# Side-chain variation in a minibinder against a Chryseobacterium thioesterase domain-containing protein

The target was a thioesterase domain-containing protein from Chryseobacterium, or possibly one domain of it, with the sequence: MNKPILFCIPYAGGSSMSFSNITSLINIEELEIKCLELPGRGIRHQEPLLSSLDEAADDLYANVKNSLEFPQRPVIIWGHSMGAILALLISAKLYQHQFNIVGLLVSGMKAPTHQSSNHSLSEKAKNKLLSSLLPIKHEQNKEAPLFQKIYKKRMEIMEKDVEILEKYQANNWLHISVINPIAVIMGEDDDLYPDHSYYGNWKLHTSGNTELFTIKGNHFFPMQHPEETARLLTQILTQMLN

The starting design was a 69-residue minibinder with the sequence: SLINVVLTPANGKMLAEIVAPPGVPVKDSIEETIRDLRNAGYVIKKIDRSEDKQHNKVHYVIHAKEKEN

Backbone model:
Amino acid sequence: MNKPILFCIPYAGGSSMSFSNITSLINIEELEIKCLELPGRGIRHQEPLLSSLDEAADDLYANVKNSLEFPQRPVIIWGHSMGAILALLISAKLYQHQFNIVGLLVSGMKAPTHQSSNHSLSEKAKNKLLSSLLPIKHEQNKEAPLFQKIYKKRMEIMEKDVEILEKYQANNWLHISVINPIAVIMGEDDDLYPDHSYYGNWKLHTSGNTELFTIKGNHFFPMQHPEETARLLTQILTQMLN
Amino acid sequence: SLINVVLTPANGKMLAEIVAPPGVPVKDSIEETIRDLRNAGYVIKKIDRSEDKQHNKVHYVIHAKEKEN
């Protein structure tokens, strides 16, 4: 029996542990969950950072493929923010190569189909992403030696991730279509991608069903409301695996 | 460097990961991380250890939670 697998892809500057407080709460029997890791961070910290979003998608696709003993194993991918675009790219690669991609969950990101944004949101989005991933809530704690070392390294990773995302969004249009369902999850108060009308364009990336969901919180709603996020993910995953 | 430390905050919790190749001593790094977490207002809840053979690493995860004021 082919046990389904969920792959999770984090935001810029994130790691394979970014969603551990959420995925531990997903209540689905027989579902394997694997959070992916890009080079240059976390478990892969000794590998160099990648220089393009396409290169990142290729790297992660190889990791996904290596986890699939059989092509028919049901695969679902969840990506948040930058991870949403990577999730689409990997889903398309899986579909093209006859793997059993049965669902795609995207959150906190407008669809990459065409120029759907006409304002300077990317600069504002970059500043919010960089500031929201600070590990320190108190000014005094910013000076702790551990936090200084970690902050510098995270900023380097984040700056590179944002750079490759912005180059991709500025210069590439995705004309990718799959047949699997897409679930789109929007934070009610997302300040990086606040125009919810752009989330509807995710329907252009599949001939299957597209369903939109709203959840309390801003762009970092998975960190703000992990229990509510896990409940919504469980609901969606259960429907996709029926 | 051989030893990597990653912090992941979420809703009053902190995950501190310490990653190194097998055989690299990490005791001082773990102790420094715990000390800095406590100085930053966290209480240590547990520490997990695992090995990742694919990437040839040993992985420690320190689970911490913000103190109540």

Every structure was predicted, and every reported effect rests on a computed assessment of the interface rather than on measurement.

The site spanned several parts of the target. The binder's β-strands lay against target M17, S18 and the G42–Q46 loop, while its helix faced target N141, L146 and F147. Its first strand also ran past target P135, I150 and R154, ending near target M223 and P226. Each trial was made from, and compared with, the best design so far, termed the reference.

## 1. L2M

In silico, L2M lowered the expected affinity for the target. Binder L2, in the N-terminal loop, had only grazed target H45 and Q46, and the variant could not be placed on the target with confidence. So marginal a contact did not explain the cost of a conservative exchange. The starting design remained the reference.

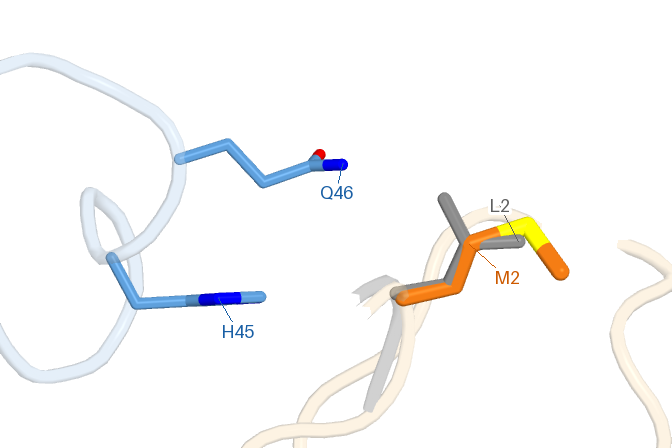
L2M laid onto the earlier design's pose near target H45 and Q46, with the old side chain gray, the new one orange and target residues blue. Here and below, any dashes link polar atoms that lie close in one sampled model; the discussion ignores those that don't recur across predictions.

## 2. K57W

According to the structural model, K57W decreased binding to the target. Binder K57, on strand 4, had rested against target I43 and Q46 and hydrogen-bonded to the latter. No reliable arrangement emerged for the variant. A rigid indole may have fitted poorly where a slender, flexible chain had followed the target loop, and the mutation was dropped.

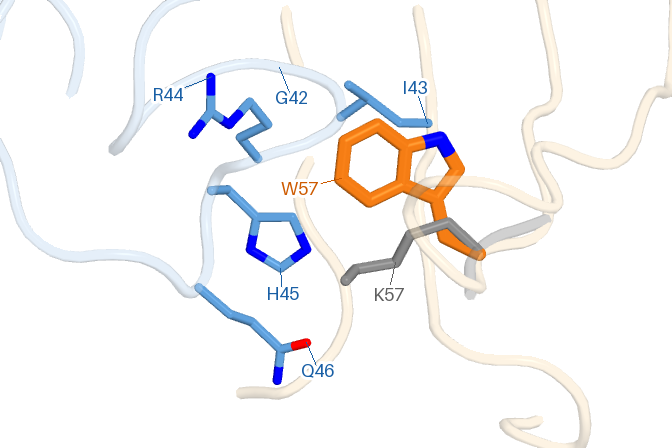
K57W laid onto the earlier design's pose, beside target residues G42 to Q46.

## 3. L2F+L7V+E66R

On this prediction, L2F+L7V+E66R would make binding weaker. Binder L2 had made little contact, but L7 on strand 1 had lain against target F147 and I150, its backbone hydrogen-bonded to target R154. Binder E66 on strand 4 had formed a salt bridge with target K137.

The variant's position was uncertain. Valine's shorter reach, or an arginine facing a lysine, could each have been unfavorable, but the effects were not separated and none of the mutations was kept.

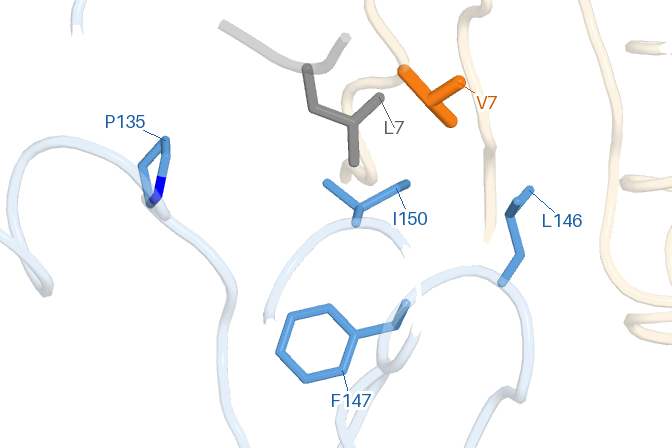
L7V with target P135, L146, F147 and I150.

## 4. A10Y+A40T+H55V

In silico, A10Y+A40T+H55V reduced the predicted affinity. Binder A10 on strand 1 had touched target M223, and the loop residue H55 had met target I43 and R44. In the binder helix, A40 had contacted target F147 and made a backbone hydrogen bond to target N141.

No dependable complex was obtained, leaving the cause open. Enlarging the alanines might have crowded the interface, and β-branched threonine is generally less suited to a helix. The reference was unchanged.

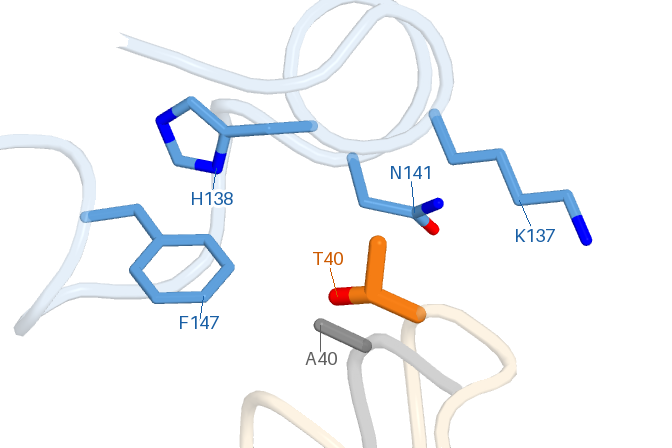
A40T with target K137, H138, N141 and F147.

## 5. D36F

According to the structural model, D36F greatly increased binding to the target. Binder D36, in the helix, had touched only target L146, whereas phenylalanine nestled among target I136, N141, A144, L146 and F147. Nearby, binder E32 reached target L146, and the backbone of binder N39 hydrogen-bonded to target N141. Binder L7 and A40 lost their packing with target F147, as did binder E66 with target K137.

This patch is largely nonpolar, so the gain probably came from replacing a carboxylate, which is costly to remove from water, with a ring broad enough to cover it. The variant became the reference.

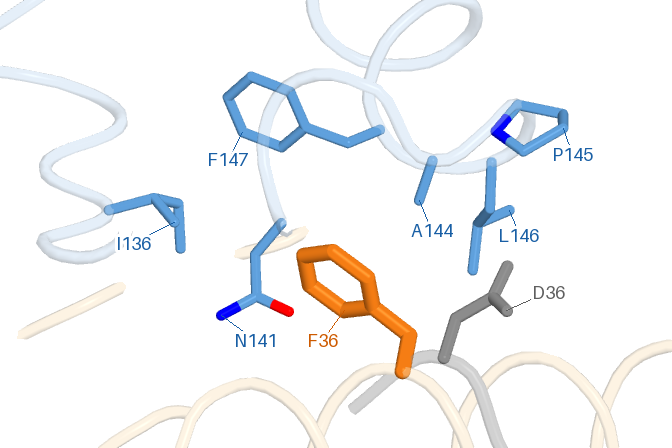
D36F among target I136, N141, A144, L146 and F147.

## 6. L2K+L15Y+F36V

On this prediction, L2K+L15Y+F36V would make binding much weaker. Binder K2 preserved the backbone hydrogen bond that L2 made to target H45 in the reference. On strand 2, Y15 settled against target M17 and N21, which leucine had only brushed. Binder V36, however, retained just F147 of the target patch, and hydrogen bonds from binder N4 to target G42 and binder N39 to target N141 disappeared.

Uncovering the nonpolar patch was the likeliest cause, although F36V was not tested alone. The reference kept F36.

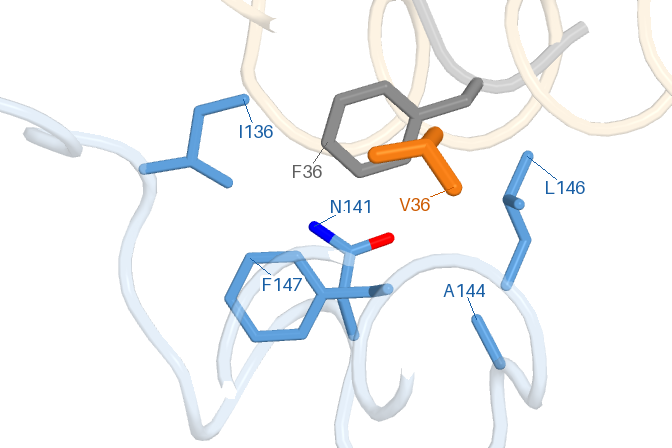
F36V with target I136, N141, A144, L146 and F147.

## 7. T8F+N11P+H59R

In silico, T8F+N11P+H59R raised the expected affinity for the target. On strand 1, binder F8 kept threonine's contact with target S18 and added M17, whose sulfur-containing side chain is a good partner for aromatic rings. In the following loop, P11 stayed against target P226 but gave up the backbone hydrogen bond to target M223. On strand 4, R59 remained on target I43 and traded contact with target M17 for a hydrogen bond to S16.

Elsewhere, binder N4 and N39 lost their hydrogen bonds, and binder E17 approached the like-charged target E37. The new contacts apparently outweighed these costs, though no single mutation could be credited. All three were carried forward.

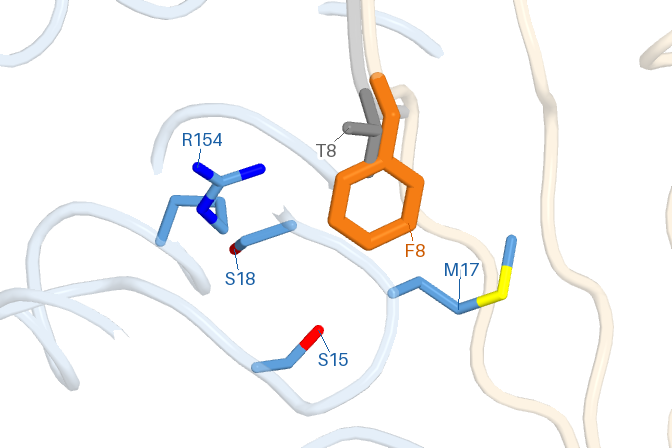
T8F with target S15, M17, S18 and R154.

## 8. V19Q

According to the structural model, V19Q decreased binding. Binder V19, on strand 2, had packed against target I43 and H45. Glutamine kept I43 and hydrogen-bonded to its backbone, but left H45. Although binder K57 gained a hydrogen bond to target H45, binder L2 lost its own, and binder E17 no longer met target M17.

The added polar bonds seemingly did not repay the loss of compact nonpolar packing and the disturbance to neighboring residues. Valine was retained.

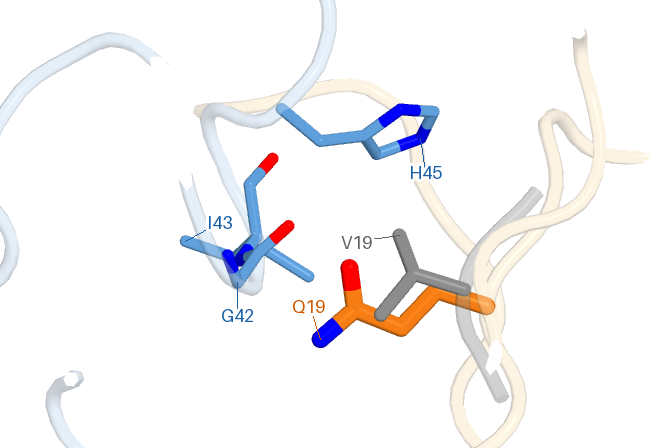
V19Q with target G42, I43 and H45.

## 9. L15P

On this prediction, L15P would make binding far weaker. Binder L15 had leaned on target M17, and the variant had no well-defined placement. Proline lacks an amide hydrogen and restricts the backbone, so it plausibly disrupted strand 2 and the sheet presenting much of the binding face. The mutation was discarded.

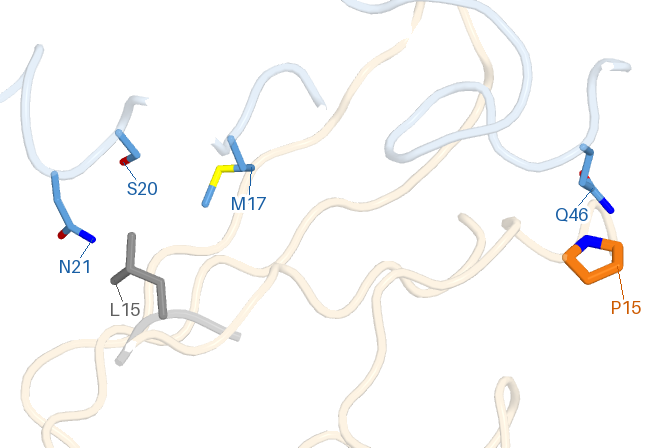
L15P laid onto the earlier design's pose, with target M17, S20, N21 and Q46.

## 10. V6D

In silico, V6D improved the predicted affinity. Binder V6, on strand 1, had already lain against target R154; aspartate preserved that contact and added a salt bridge to it. Binder R59 also gained a salt bridge with target E37, while binder V5 lost contact with target I150.

A short acidic side chain complements the guanidinium group of arginine as valine cannot, which offered the simplest explanation. V6D joined the reference.

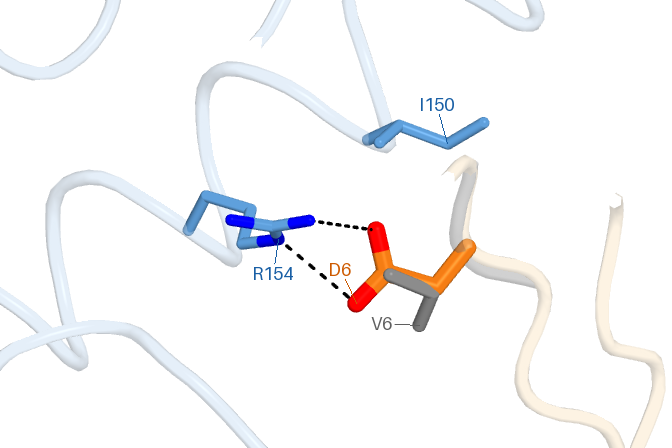
V6D with target I150 and R154.

## 11. S1Q

According to the structural model, S1Q left binding essentially unaffected. The binder's first residue had been at the fringe of target H45 and Q46, and glutamine formed backbone hydrogen bonds with both. Such bonds at a presumably mobile, solvated chain end may be worth little. The reference stood.

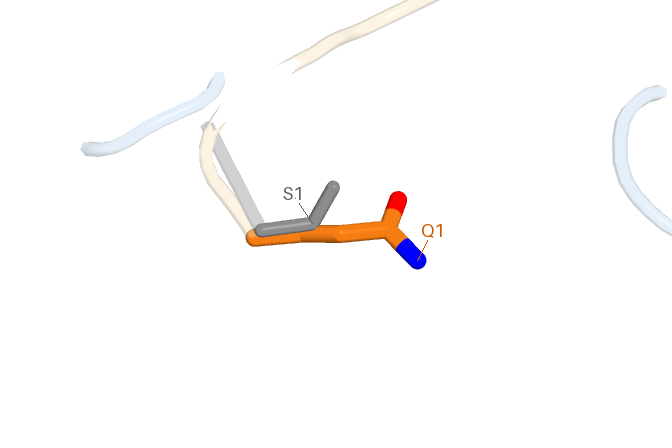
S1Q, with no target residue close enough to be drawn.

## 12. V5I+P9F+H55Y

On this prediction, V5I+P9F+H55Y would make binding no different to any clear degree. On strand 1, binder I5 touched target L146 as valine had, while F9 kept target P135 but lost L134. In the loop, binder Y55 maintained packing with target I43 and R44 and added hydrogen bonds to R44 and N63. Binder P11 also reached target Q224.

Gains and losses may have cancelled, or each may have been small. None of the mutations was adopted.

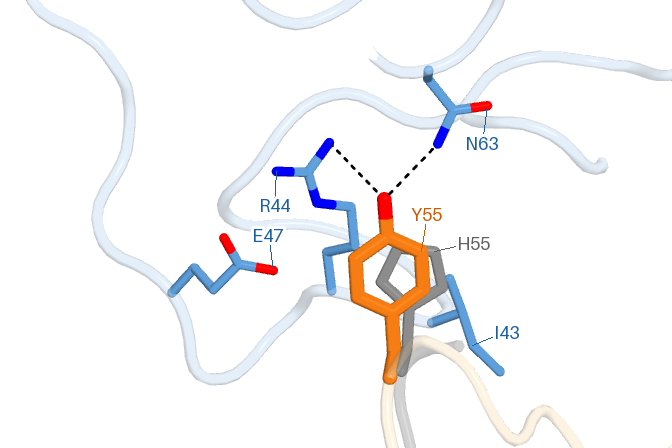
H55Y with target I43, R44, E47 and N63.

## 13. I3L+L15P+E17K

In silico, I3L+L15P+E17K sharply lowered the expected affinity. The binder's loop residue I3 had scarcely reached target H45. On strand 2, L15 had contacted target M17 and N21, and E17 had lain on target M17 near E37. The variant could not be positioned reliably.

Lysine might in principle have relieved repulsion from target E37, but L15P had already been very damaging alone and could have masked any benefit. The set was rejected.

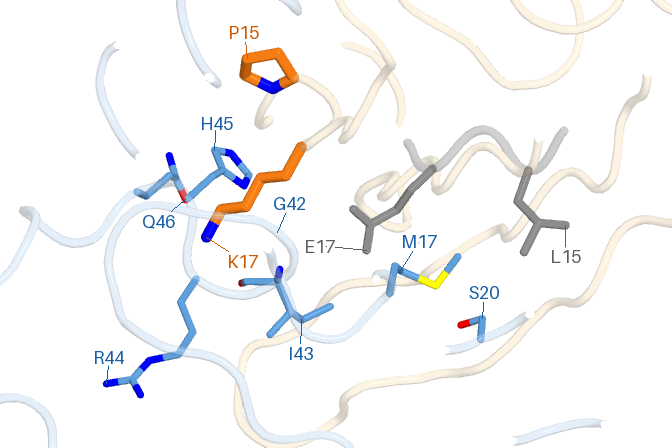
E17K and L15P laid onto the earlier design's pose, with target M17, S20 and G42 to Q46.

## 14. L2D+H55Y+K57M

According to the structural model, L2D+H55Y+K57M left binding about the same. Binder D2 kept the backbone hydrogen bond to target H45 and added a bond to target Q46, while Y55 again hydrogen-bonded to target R44 and N63. Binder M57 lost lysine's bond to target Q46 but lay along target I43, H45 and Q46.

Methionine resembles the flexible stem of lysine, which may explain why it was tolerated in this combination when tryptophan had not been in the starting design. The reference was retained.

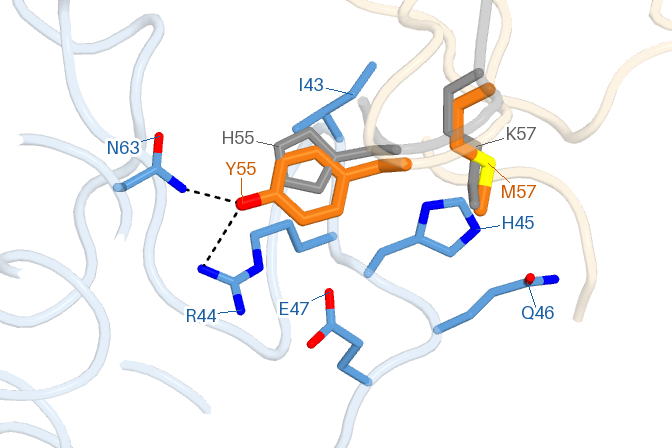
H55Y and K57M with target I43 to E47 and N63.

## 15. N4H

On this prediction, N4H would make no appreciable difference to binding. Binder N4, on strand 1, had contacted target H45. Histidine did likewise, and also touched target G42 and hydrogen-bonded to its backbone. That bond may merely have replaced one with water, and asparagine was kept.

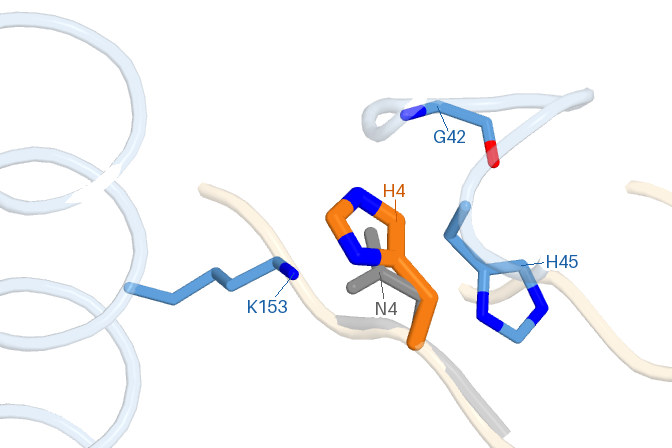
N4H with target G42, H45 and K153.

## 16. E66D

In silico, E66D did not noticeably alter the predicted affinity. At this position on binder strand 4, both acids formed a salt bridge with target K137. The flexible lysine presumably accommodated the shorter side chain. E66 stayed in the reference.

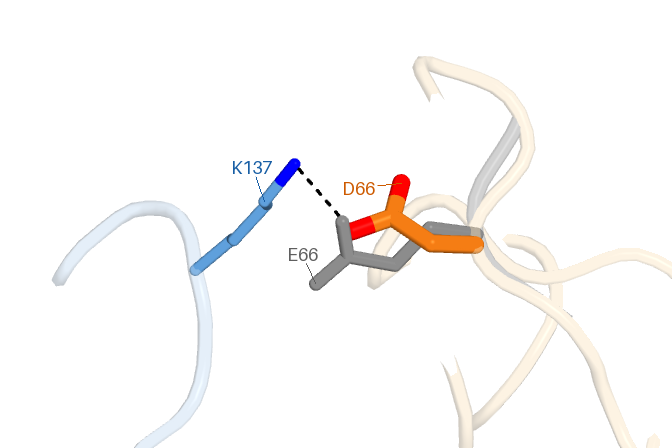
E66D with target K137.

## 17. P9T+V19K+A40F

According to the structural model, P9T+V19K+A40F greatly decreased binding. Binder T9 held target P135 but lost L134, and K19 shifted from target I43 and H45 to G42 and I43. Binder F40 packed against target I136 and N141, which alanine had only skimmed. Binder L2 lost its hydrogen bond to target H45, and binder L15 its contact with target M17.

The losses at target H45 echoed V19Q and cast suspicion on binder position 19, although crowding by a second ring near binder F36 was also conceivable. None of the mutations was carried forward.

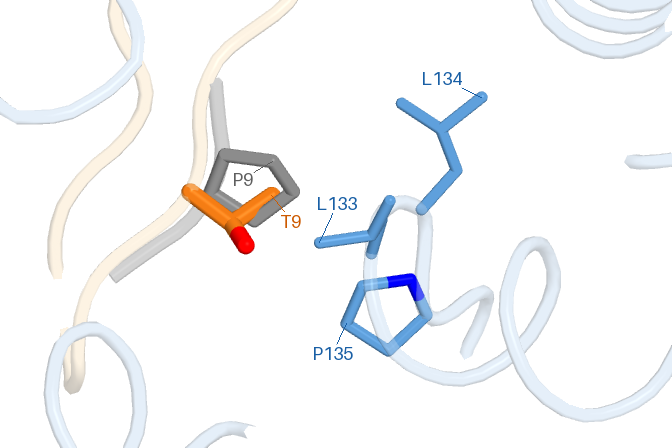
P9T with target L133, L134 and P135.

## 18. L15N

On this prediction, L15N would leave binding much as it was. Binder N15 exchanged leucine's packing against target M17 and N21 for a hydrogen bond to N21, and the salt bridge between binder R59 and target E37 was lost. This tolerance suggested that proline's earlier cost arose from the backbone rather than from removing leucine. The reference did not change.

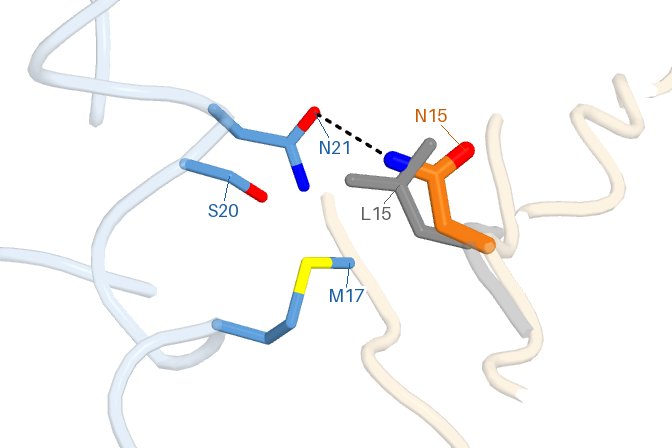
L15N with target M17, S20 and N21.

## The final design and the target's preferences

The best design was the reference established in trial 10, which carried V6D+T8F+N11P+D36F+H59R. Its predicted binding was far better than that of the starting design, and its interface was modelled with confidence.

Its sequence was: SLINVDLFPAPGKMLAEIVAPPGVPVKDSIEETIRFLRNAGYVIKKIDRSEDKQHNKVRYVIHAKEKEN

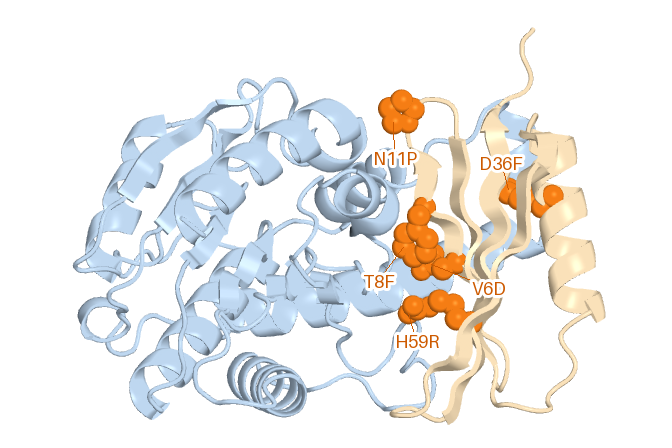
The whole final complex, with the target pale blue, the binder pale orange and the side chains that differ from the start as orange spheres.

The predictions most clearly favored a large aromatic side chain at binder position 36, covering the target patch of I136, A144, L146 and F147. They also favored an acid at position 6, opposite target R154, and a compact nonpolar residue at position 19, against target I43 and H45. Binder F8, P11 and R59 were favored as a group, supplying a ring beside target M17, a proline against P226 and a long basic side chain near S16 and E37.

Other binder positions appeared more permissive: 66 accepted either acid, 15 accepted leucine or asparagine, and 57 seemed to suit a long, flexible side chain. The predictions argued against proline at 15, tryptophan at 57, long polar residues at 19 and small or acidic residues at 36. Extra hydrogen bonds to the target's G42–Q46 loop brought no computed gain in binding in the variants that added them.